Designing a minibinder for archaeal ribosomal protein L24

The target is the archaeal 50S ribosomal protein L24: MSIKPKKQRKAQSQAPAHKRSEAIVSPLSKELRSRHKRRNIRLIVGDKVKVMRGSMKGKSGVVRTVKVKDQKVLIEGIDRGKKDGSRALIPLHPSNLQIIDIKLDDKLRIKRK

The starting design is an 89-residue minibinder: DPEVERLIRANVGRVTREFDRLARRYPDDDEAILGDVTDFIVDLLEANGVTEDRNEEMFWDVNSELMQMMQARLRGHRRRRARRRARNQ

The predicted pose of the binder on its target:
């Protein structure tokens, strides 16, 4: 039985620990899970998501803002009307979102395993 | 939904213990913690006969609630980590 080197926290000089440690994660769609062999990934601006729970269930759109500190996501086209007639994007919890299309221009997004 | 509530109550303790184990193992890697606890939750739901394909609404209801609880727990972990890093610099 061979023991591989551990991969915990040894890459701090190559990928800053605070960048990796301050992430929002959302589940991938079935197609993306099969293609990339993982169930979830860091969510970034520009990803396309579908709302799976809540009053906006079934709607989809492109992520406009990721509020990592608040664990909230704002999605283009998913808003509500206010009493004064303006519209406000609805902050959504990433656990209620499924990623249905991703940008693959960040090589570090997929290499984690 | 009483079945959703039952599944959450039945599994939240085990999920919490796994989160704490992962947070100790990967103290500086939120993606690893959240990713691995999500896999653990999916495995628990599958053991209870609940999968995304078979029980989509129940799967998302339970998975999302457990993950929201774990992300709230992560907030405390991140605060402690940020204070430790500021003290070390």
């Amino acid at each position: 039985m061979s023991i591989k080197p551990k991969k915990q926290r040894k890459a701090q000089s190559q990928a800053p620990a605070h960048k990796r440690s301050e992430a929002i994660v959302s589940p991938l769609s079935k197609e993306l899970r099969s293609r990339h062999k993982r169930r979830n990934i860091r969510l970034i601006v520009g990803d396309k998501v579908k709302v799976m729970r809540g009053s906006m269930k079934g709607k989809s759109g492109v992520v406009r803002t990721v509020k990592v500190k608040d664990q909230k996501v704002l999605i283009e086209g998913i808003d509500r009307g206010k009493k004064d007639g303006s519209r406000a994007l609805i902050p959504l919890h990433p656990s209620n979102l499924q990623i249905i299309d991703i940008k693959l221009d960040d090589k570090l997004r997929i290499k984690r395993k | 939904d009483p079945e959703v509530e039952r599944l959450i109550r039945a599994n939240v303790g085990r999920v919490t213990r796994e989160f704490d184990r992962l947070a100790r193992r990967y103290p500086d890697d939120d993606e690893a913690i959240l990713g691995d606890v999500t896999d653990f939750i999916v495995d628990l739901l599958e053991a209870n006969g609940v999968t995304e394909d078979r029980n989509e609404e129940m799967f998302w209801d339970v998975n999302s609630e457990l993950m929201q609880m774990m992300q709230a727990r992560l907030r405390g972990h991140r605060r402690r980590r940020a204070r430790r890093r500021a003290r070390n610099q």

Everything said here about structures and binding comes from computational prediction, not from measurement.

The first design changes the binder's glutamate 57 to aspartate, and the interface is predicted to become neither stronger nor weaker. Glu57, in the third helix, only grazes the target's Lys57, whereas the shorter aspartate forms a salt bridge with it. A bridge exposed to water often gains little, which may be the case here. The starting design remains the running best.

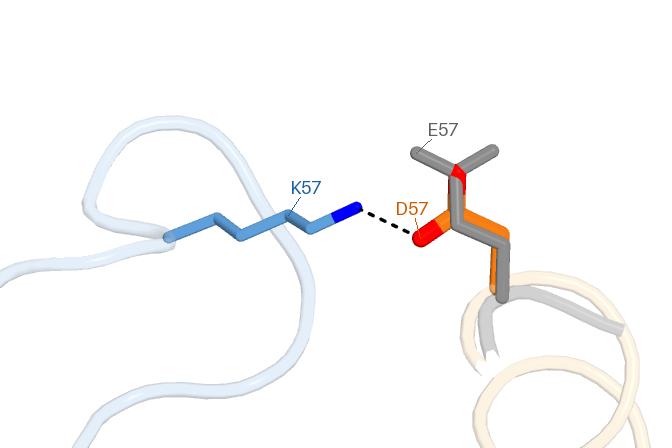
Glutamate 57 to aspartate beside the target's Lys57, with the old side chain in gray, the new one in orange and target residues in blue. Dashes in these pictures mark polar contacts in a single prediction; the text follows the consensus of the predictions, so the two can differ.

The predicted outcome of glutamate 31 to lysine is a large loss in engagement of the target. Glu31, in the binder's second helix, lies against the target's Val25 and Arg42 and forms salt bridges with Arg38 and Arg42. Lysine gives these up and rests on the target's Ala23. New contacts elsewhere, from binder Met67 to target Ser95 and binder Arg78 to target Glu22, do not compensate. The likely cause is a positive charge where the arginines favor a negative one, and the mutation is dropped.

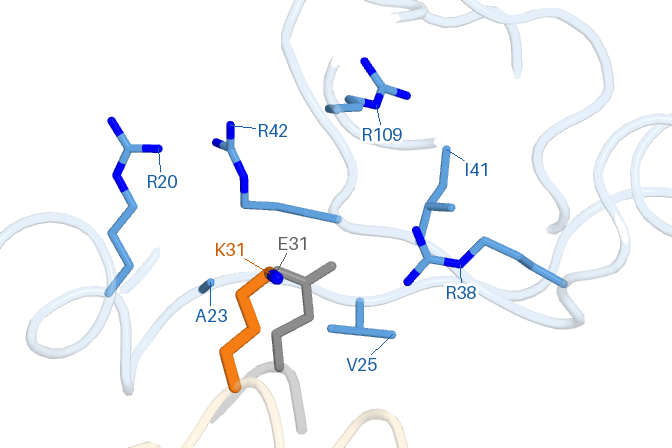
Glutamate 31 to lysine, with the target's Ala23, Val25, Arg38 and Arg42.

Changing arginine 78 to leucine keeps predicted binding steady. Arg78, late in the third helix, brushes the target's Ser21, Glu22, Val68, Lys69 and Gln71, while leucine settles against Glu22. Elsewhere the binder's Asp39 and Met67 gain packing, and its Asp30 loses packing on the target's Ser21. These shifts seem to balance, and the running best is unchanged.

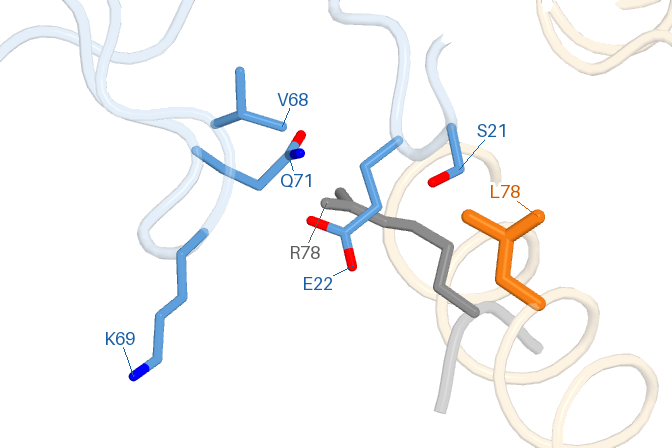
Arginine 78 to leucine, with the target's Ser21, Glu22, Val68, Lys69 and Gln71.

Consider aspartate 61 to lysine. Relative to the running best, the predicted affinity is lowered. Asp61, in the third helix, forms a salt bridge with the target's Arg53. Lysine hardly reaches that arginine, and the binder's Ser64 also stops packing on it, although Asp30 gains a backbone hydrogen bond to the target's Arg20. A positive side chain is probably unwelcome so near Arg53, and Asp61 stays.

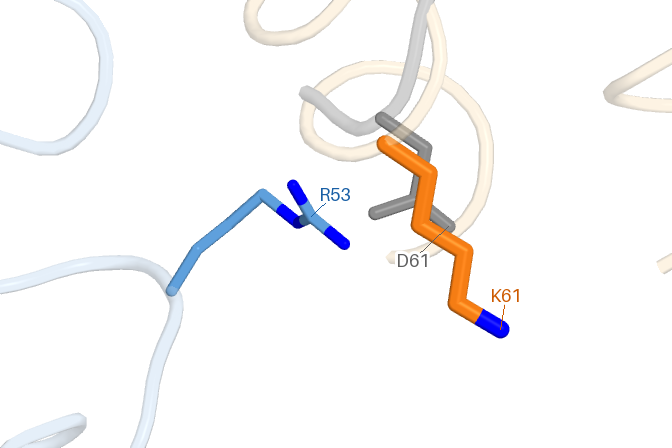
Aspartate 61 to lysine, with the target's Arg53.

Under glutamate 31 to leucine together with glutamate 57 to tyrosine, the modelled interface becomes weaker. Leu31 packs on the target's Arg20 and Arg42 and makes a backbone hydrogen bond with Arg20, but it cannot form the glutamate's salt bridges. Tyr57 lies against the target's Lys57, which Glu57 only skimmed. Losing the acid at 31 is a plausible cause, though the effects of the two mutations cannot be separated. Neither is kept.

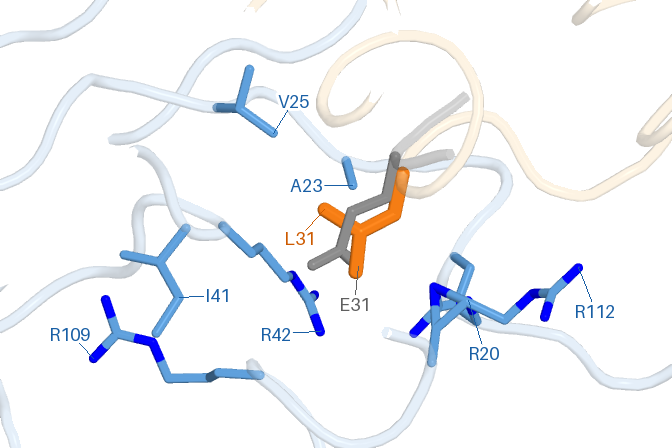
Glutamate 31 to leucine, with the target's Arg20, Ala23, Val25 and Arg42.

For glutamate 31 to lysine combined with glutamate 52 to lysine, the computed outcome is a large loss. In the running best, Glu31 pairs with the target's Arg38 and Arg42, while Glu52, in the loop before the third helix, forms a salt bridge with the target's Arg33 and a hydrogen bond with Gln98. The mutant cannot be placed reliably on the target, so its contacts are unknown. Lys31 alone is already very damaging, which leaves the share of Lys52 uncertain. Both glutamates stay.

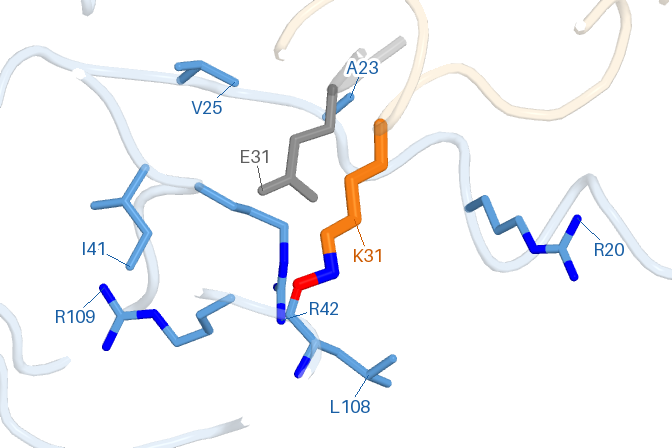
Glutamate 31 to lysine, one of this design's two mutations, with the target's Arg20, Ala23, Val25 and Arg42.

Here glutamate 31 to arginine lowers predicted binding. The salt bridges are gone, and although Arg31 packs on the target's Ala23 and Arg42, its charge sits close to the like charges of Arg20 and Arg42. That packing may explain why the loss is smaller than with lysine. Every design that removes this acid fares worse, suggesting that the site needs a negative charge, and Glu31 is retained.

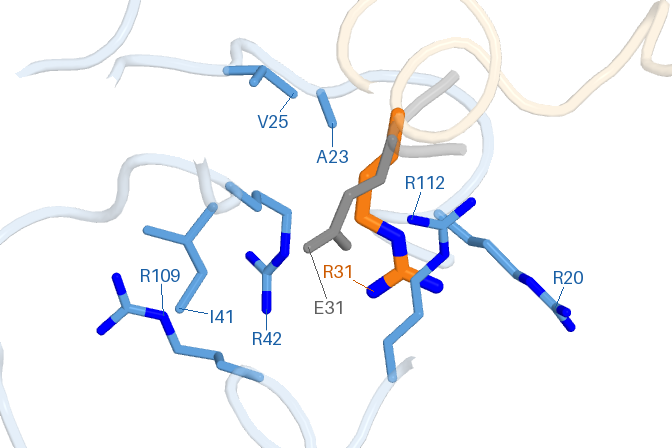
Glutamate 31 to arginine, with the target's Arg20, Ala23, Val25 and Arg42.

Now take glutamate 57 to aspartate along with asparagine 63 to glutamine. The expected affinity is raised. Asp57 again bridges to the target's Lys57. In the same helix, Asn63 has no lasting contact with the target, and the longer glutamine just reaches Pro27. The binder's Asp30 gains packing on the target's Glu22, while its Asp43 loses a salt bridge with Arg39. Since Asp57 alone makes no difference, the gain may come from Gln63 or from the pair, but the contacts do not clearly explain it. This design becomes the running best, carrying both mutations forward.

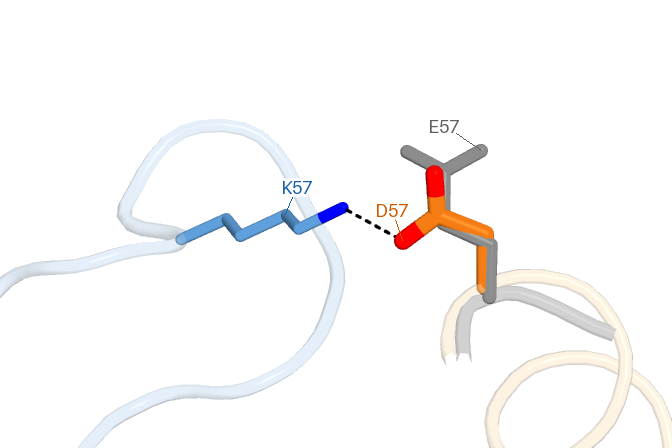
Glutamate 57 to aspartate, one of this design's two mutations, with the target's Lys57.

With aspartate 61 to glutamate, the predicted interface is neither stronger nor weaker. The longer acid loses the salt bridge with the target's Arg53 and has only a glancing contact there. Lysine also loses this bridge but does worse, so the charge at 61 appears to matter more than the exact pairing. The running best keeps Asp61.

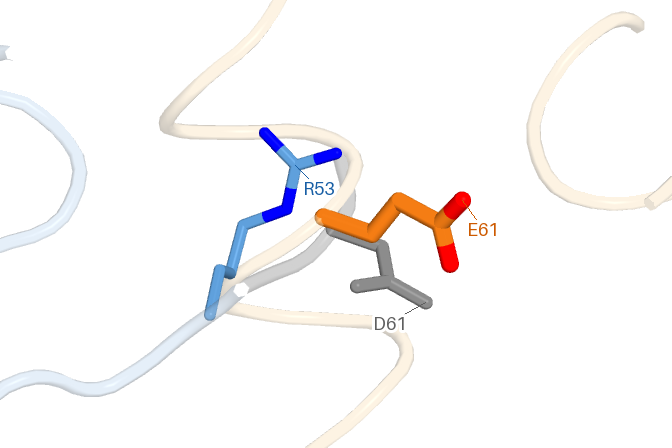
Aspartate 61 to glutamate, with the target's Arg53.

Arginine 85 to asparagine brings no change in modelled engagement. Arg85, near the binder's C-terminus, only brushes the target's Ser21, and asparagine makes no persistent contact. The binder's Gln71 gains a hydrogen bond to the target's His93, to no evident benefit. Position 85 seems too peripheral to matter much, and the mutation is not adopted.

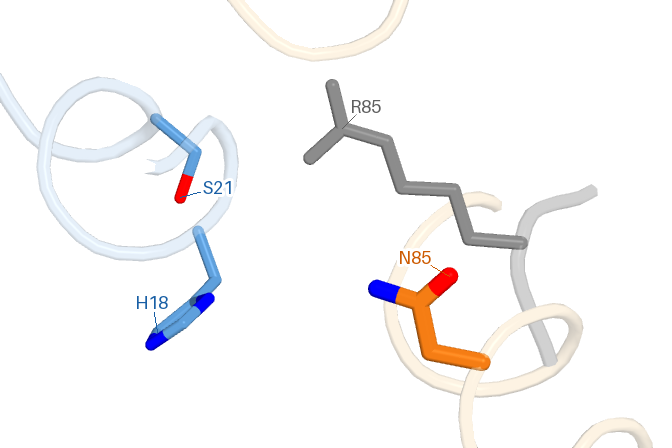
Arginine 85 to asparagine, with the target's His18 and Ser21.

Mutating leucine 34 to tyrosine lowers computed binding. Both side chains pack on the target's Val25 from the second helix, but with tyrosine the neighbors suffer. The binder's Glu31 loses its salt bridge with the target's Arg38 and a hydrogen bond to the backbone of Arg42, and Asp30 comes away from the target's Glu22. The bulkier ring probably disturbs how this stretch of helix sits, so Leu34 stays.

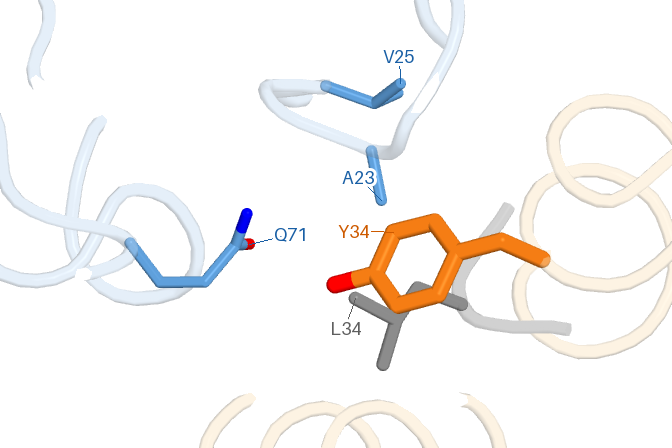
Leucine 34 to tyrosine, with the target's Ala23, Val25 and Gln71.

Consider threonine 38 to leucine. Against the running best, the predicted affinity is raised. Thr38, one helical turn beyond Leu34, scarcely meets the target's Asn40, whereas leucine packs on both Asn40 and Pro27. A proline ring offers a nonpolar surface, and the longer, hydrophobic side chain likely covers what threonine leaves open. Leu38 joins Asp57 and Gln63 in the new running best.

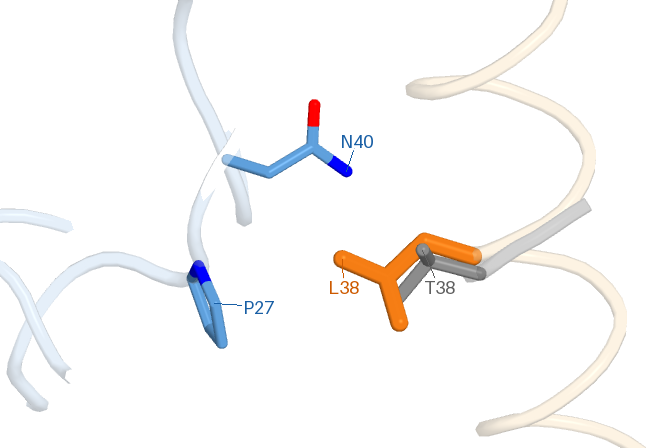
Threonine 38 to leucine, with the target's Pro27 and Asn40.

Under arginine 75 to asparagine, the interface is expected to keep its strength. At this third-helix position, both residues lightly touch the target's Lys69 and Gln71. The binder's Arg78 loses a hydrogen bond to the backbone of the target's Val68 without apparent cost, in keeping with the earlier tolerance of leucine at 78. The running best stands.

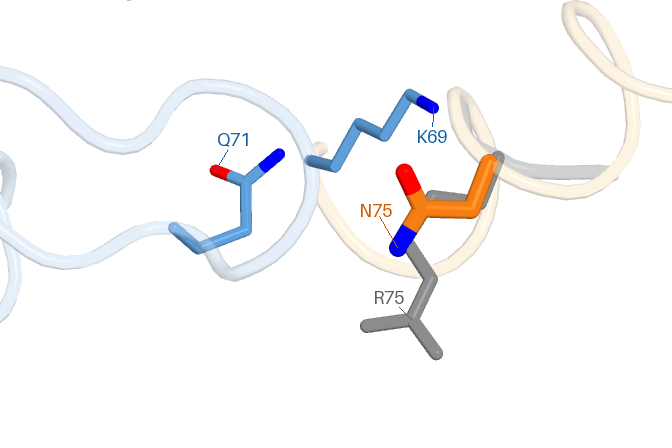
Arginine 75 to asparagine, with the target's Lys69 and Gln71.

The predicted outcome of leucine 38 to tyrosine is no change. The ring keeps the packing on the target's Pro27 and Asn40 and extends to Arg39. The binder also gains a salt bridge from Asp39 to the target's Arg39, packing of Trp60 on Asn96, and a hydrogen bond from Gln63 to the backbone of Ser95. Added contacts need not add affinity, and leucine may already supply the useful packing. It is kept.

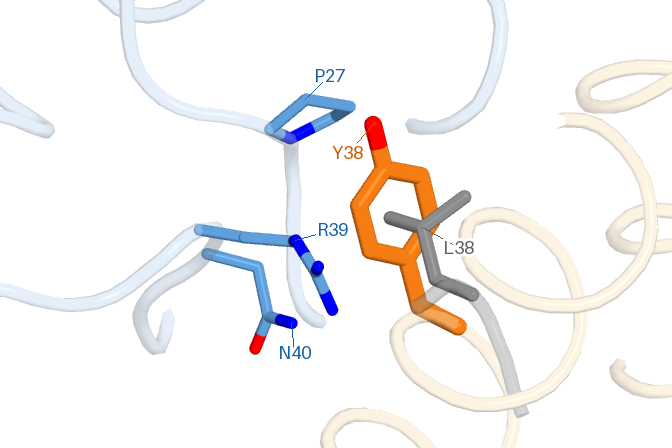
Leucine 38 to tyrosine, with the target's Pro27, Arg39 and Asn40.

Here leucine 38 to phenylalanine holds modelled binding steady. Like tyrosine, it packs on the target's Pro27, Arg39 and Asn40, and the binder's Asp39 and Trp60 make the same gains. Its Asp30 also forms a hydrogen bond to the backbone of the target's Ala23. Leucine and both aromatics reach Pro27 and fare alike, which suggests that covering the proline matters more than side-chain shape. Leu38 remains in the running best.

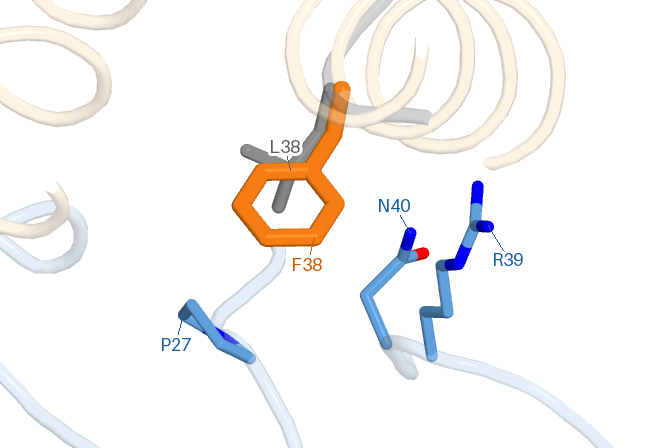
Leucine 38 to phenylalanine, with the target's Pro27, Arg39 and Asn40.

Take the binder's glutamine 71 to tyrosine. Its predicted affinity is raised relative to the running best. The glutamine, in the third helix, packs on the target's His93 and on the target's own Gln71. Tyrosine keeps these contacts, adds Ile24 and Pro94, and forms a hydrogen bond to the backbone of Val25. A further hydrogen bond, involving the backbone, links it to the target's Gln71, and the binder's Glu65 gains packing on the target's Arg53. Tyrosine likely suits this site because its ring covers nonpolar surface while its hydroxyl can find a polar partner. The mutation is kept.

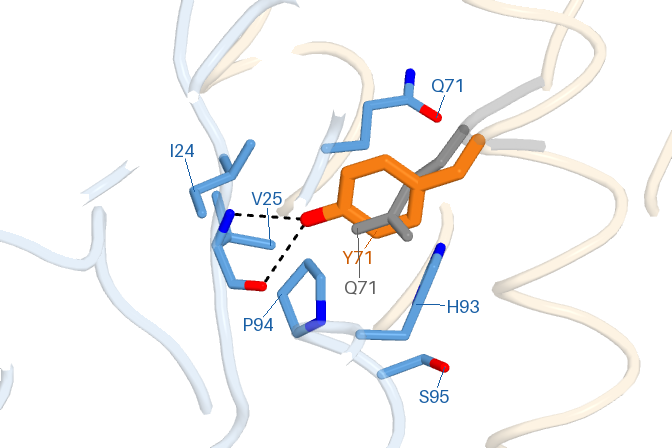
Glutamine 71 to tyrosine, with the target's Ile24, Val25, Gln71, His93, Pro94 and Ser95.

This design is the best overall, carrying Leu38, Asp57, Gln63 and Tyr71. It is predicted to bind far better than the starting design, and its interface is modelled with confidence.

Its sequence is: DPEVERLIRANVGRVTREFDRLARRYPDDDEAILGDVLDFIVDLLEANGVTEDRNEDMFWDVQSELMQMMYARLRGHRRRRARRRARNQ

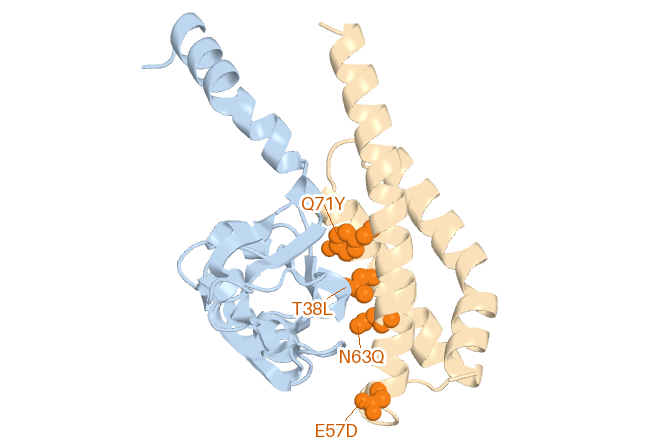
The whole final complex, with the target in pale blue, the binder in pale orange and the side chains that differ from the start as orange spheres.

For this target, the predictions favor a binder with acidic side chains around a well-fitted nonpolar center. The clearest need is an acid at binder position 31, facing the target's Arg38 and Arg42. Position 61, facing Arg53, accepts either aspartate or glutamate. In the final model, further salt bridges run from binder Asp36 to target Arg112, Asp43 and Glu46 to Arg39, Glu52 to Arg33, Asp53 to Lys30, Asp57 to Lys57 and Glu65 to Arg53, though their individual worth is mostly untested. Asp57 is favored only in company with Gln63.

For packing, the predictions favor leucine at 34 against the target's Val25, leucine or an aromatic at 38 over Pro27 and Asn40, and tyrosine at 71 among Ile24, His93 and Pro94. The binder's Trp60 lies against the target's Pro27, Met52, Arg53, Leu97 and Gln98, and its Ser64 and Gln68 form hydrogen bonds with Ser95. These look central but are never varied. Binder positions 75, 78 and 85 tolerate the replacements tried. The predictions argue against a positive charge at 31 or 61, and against the bulk of tyrosine at 34.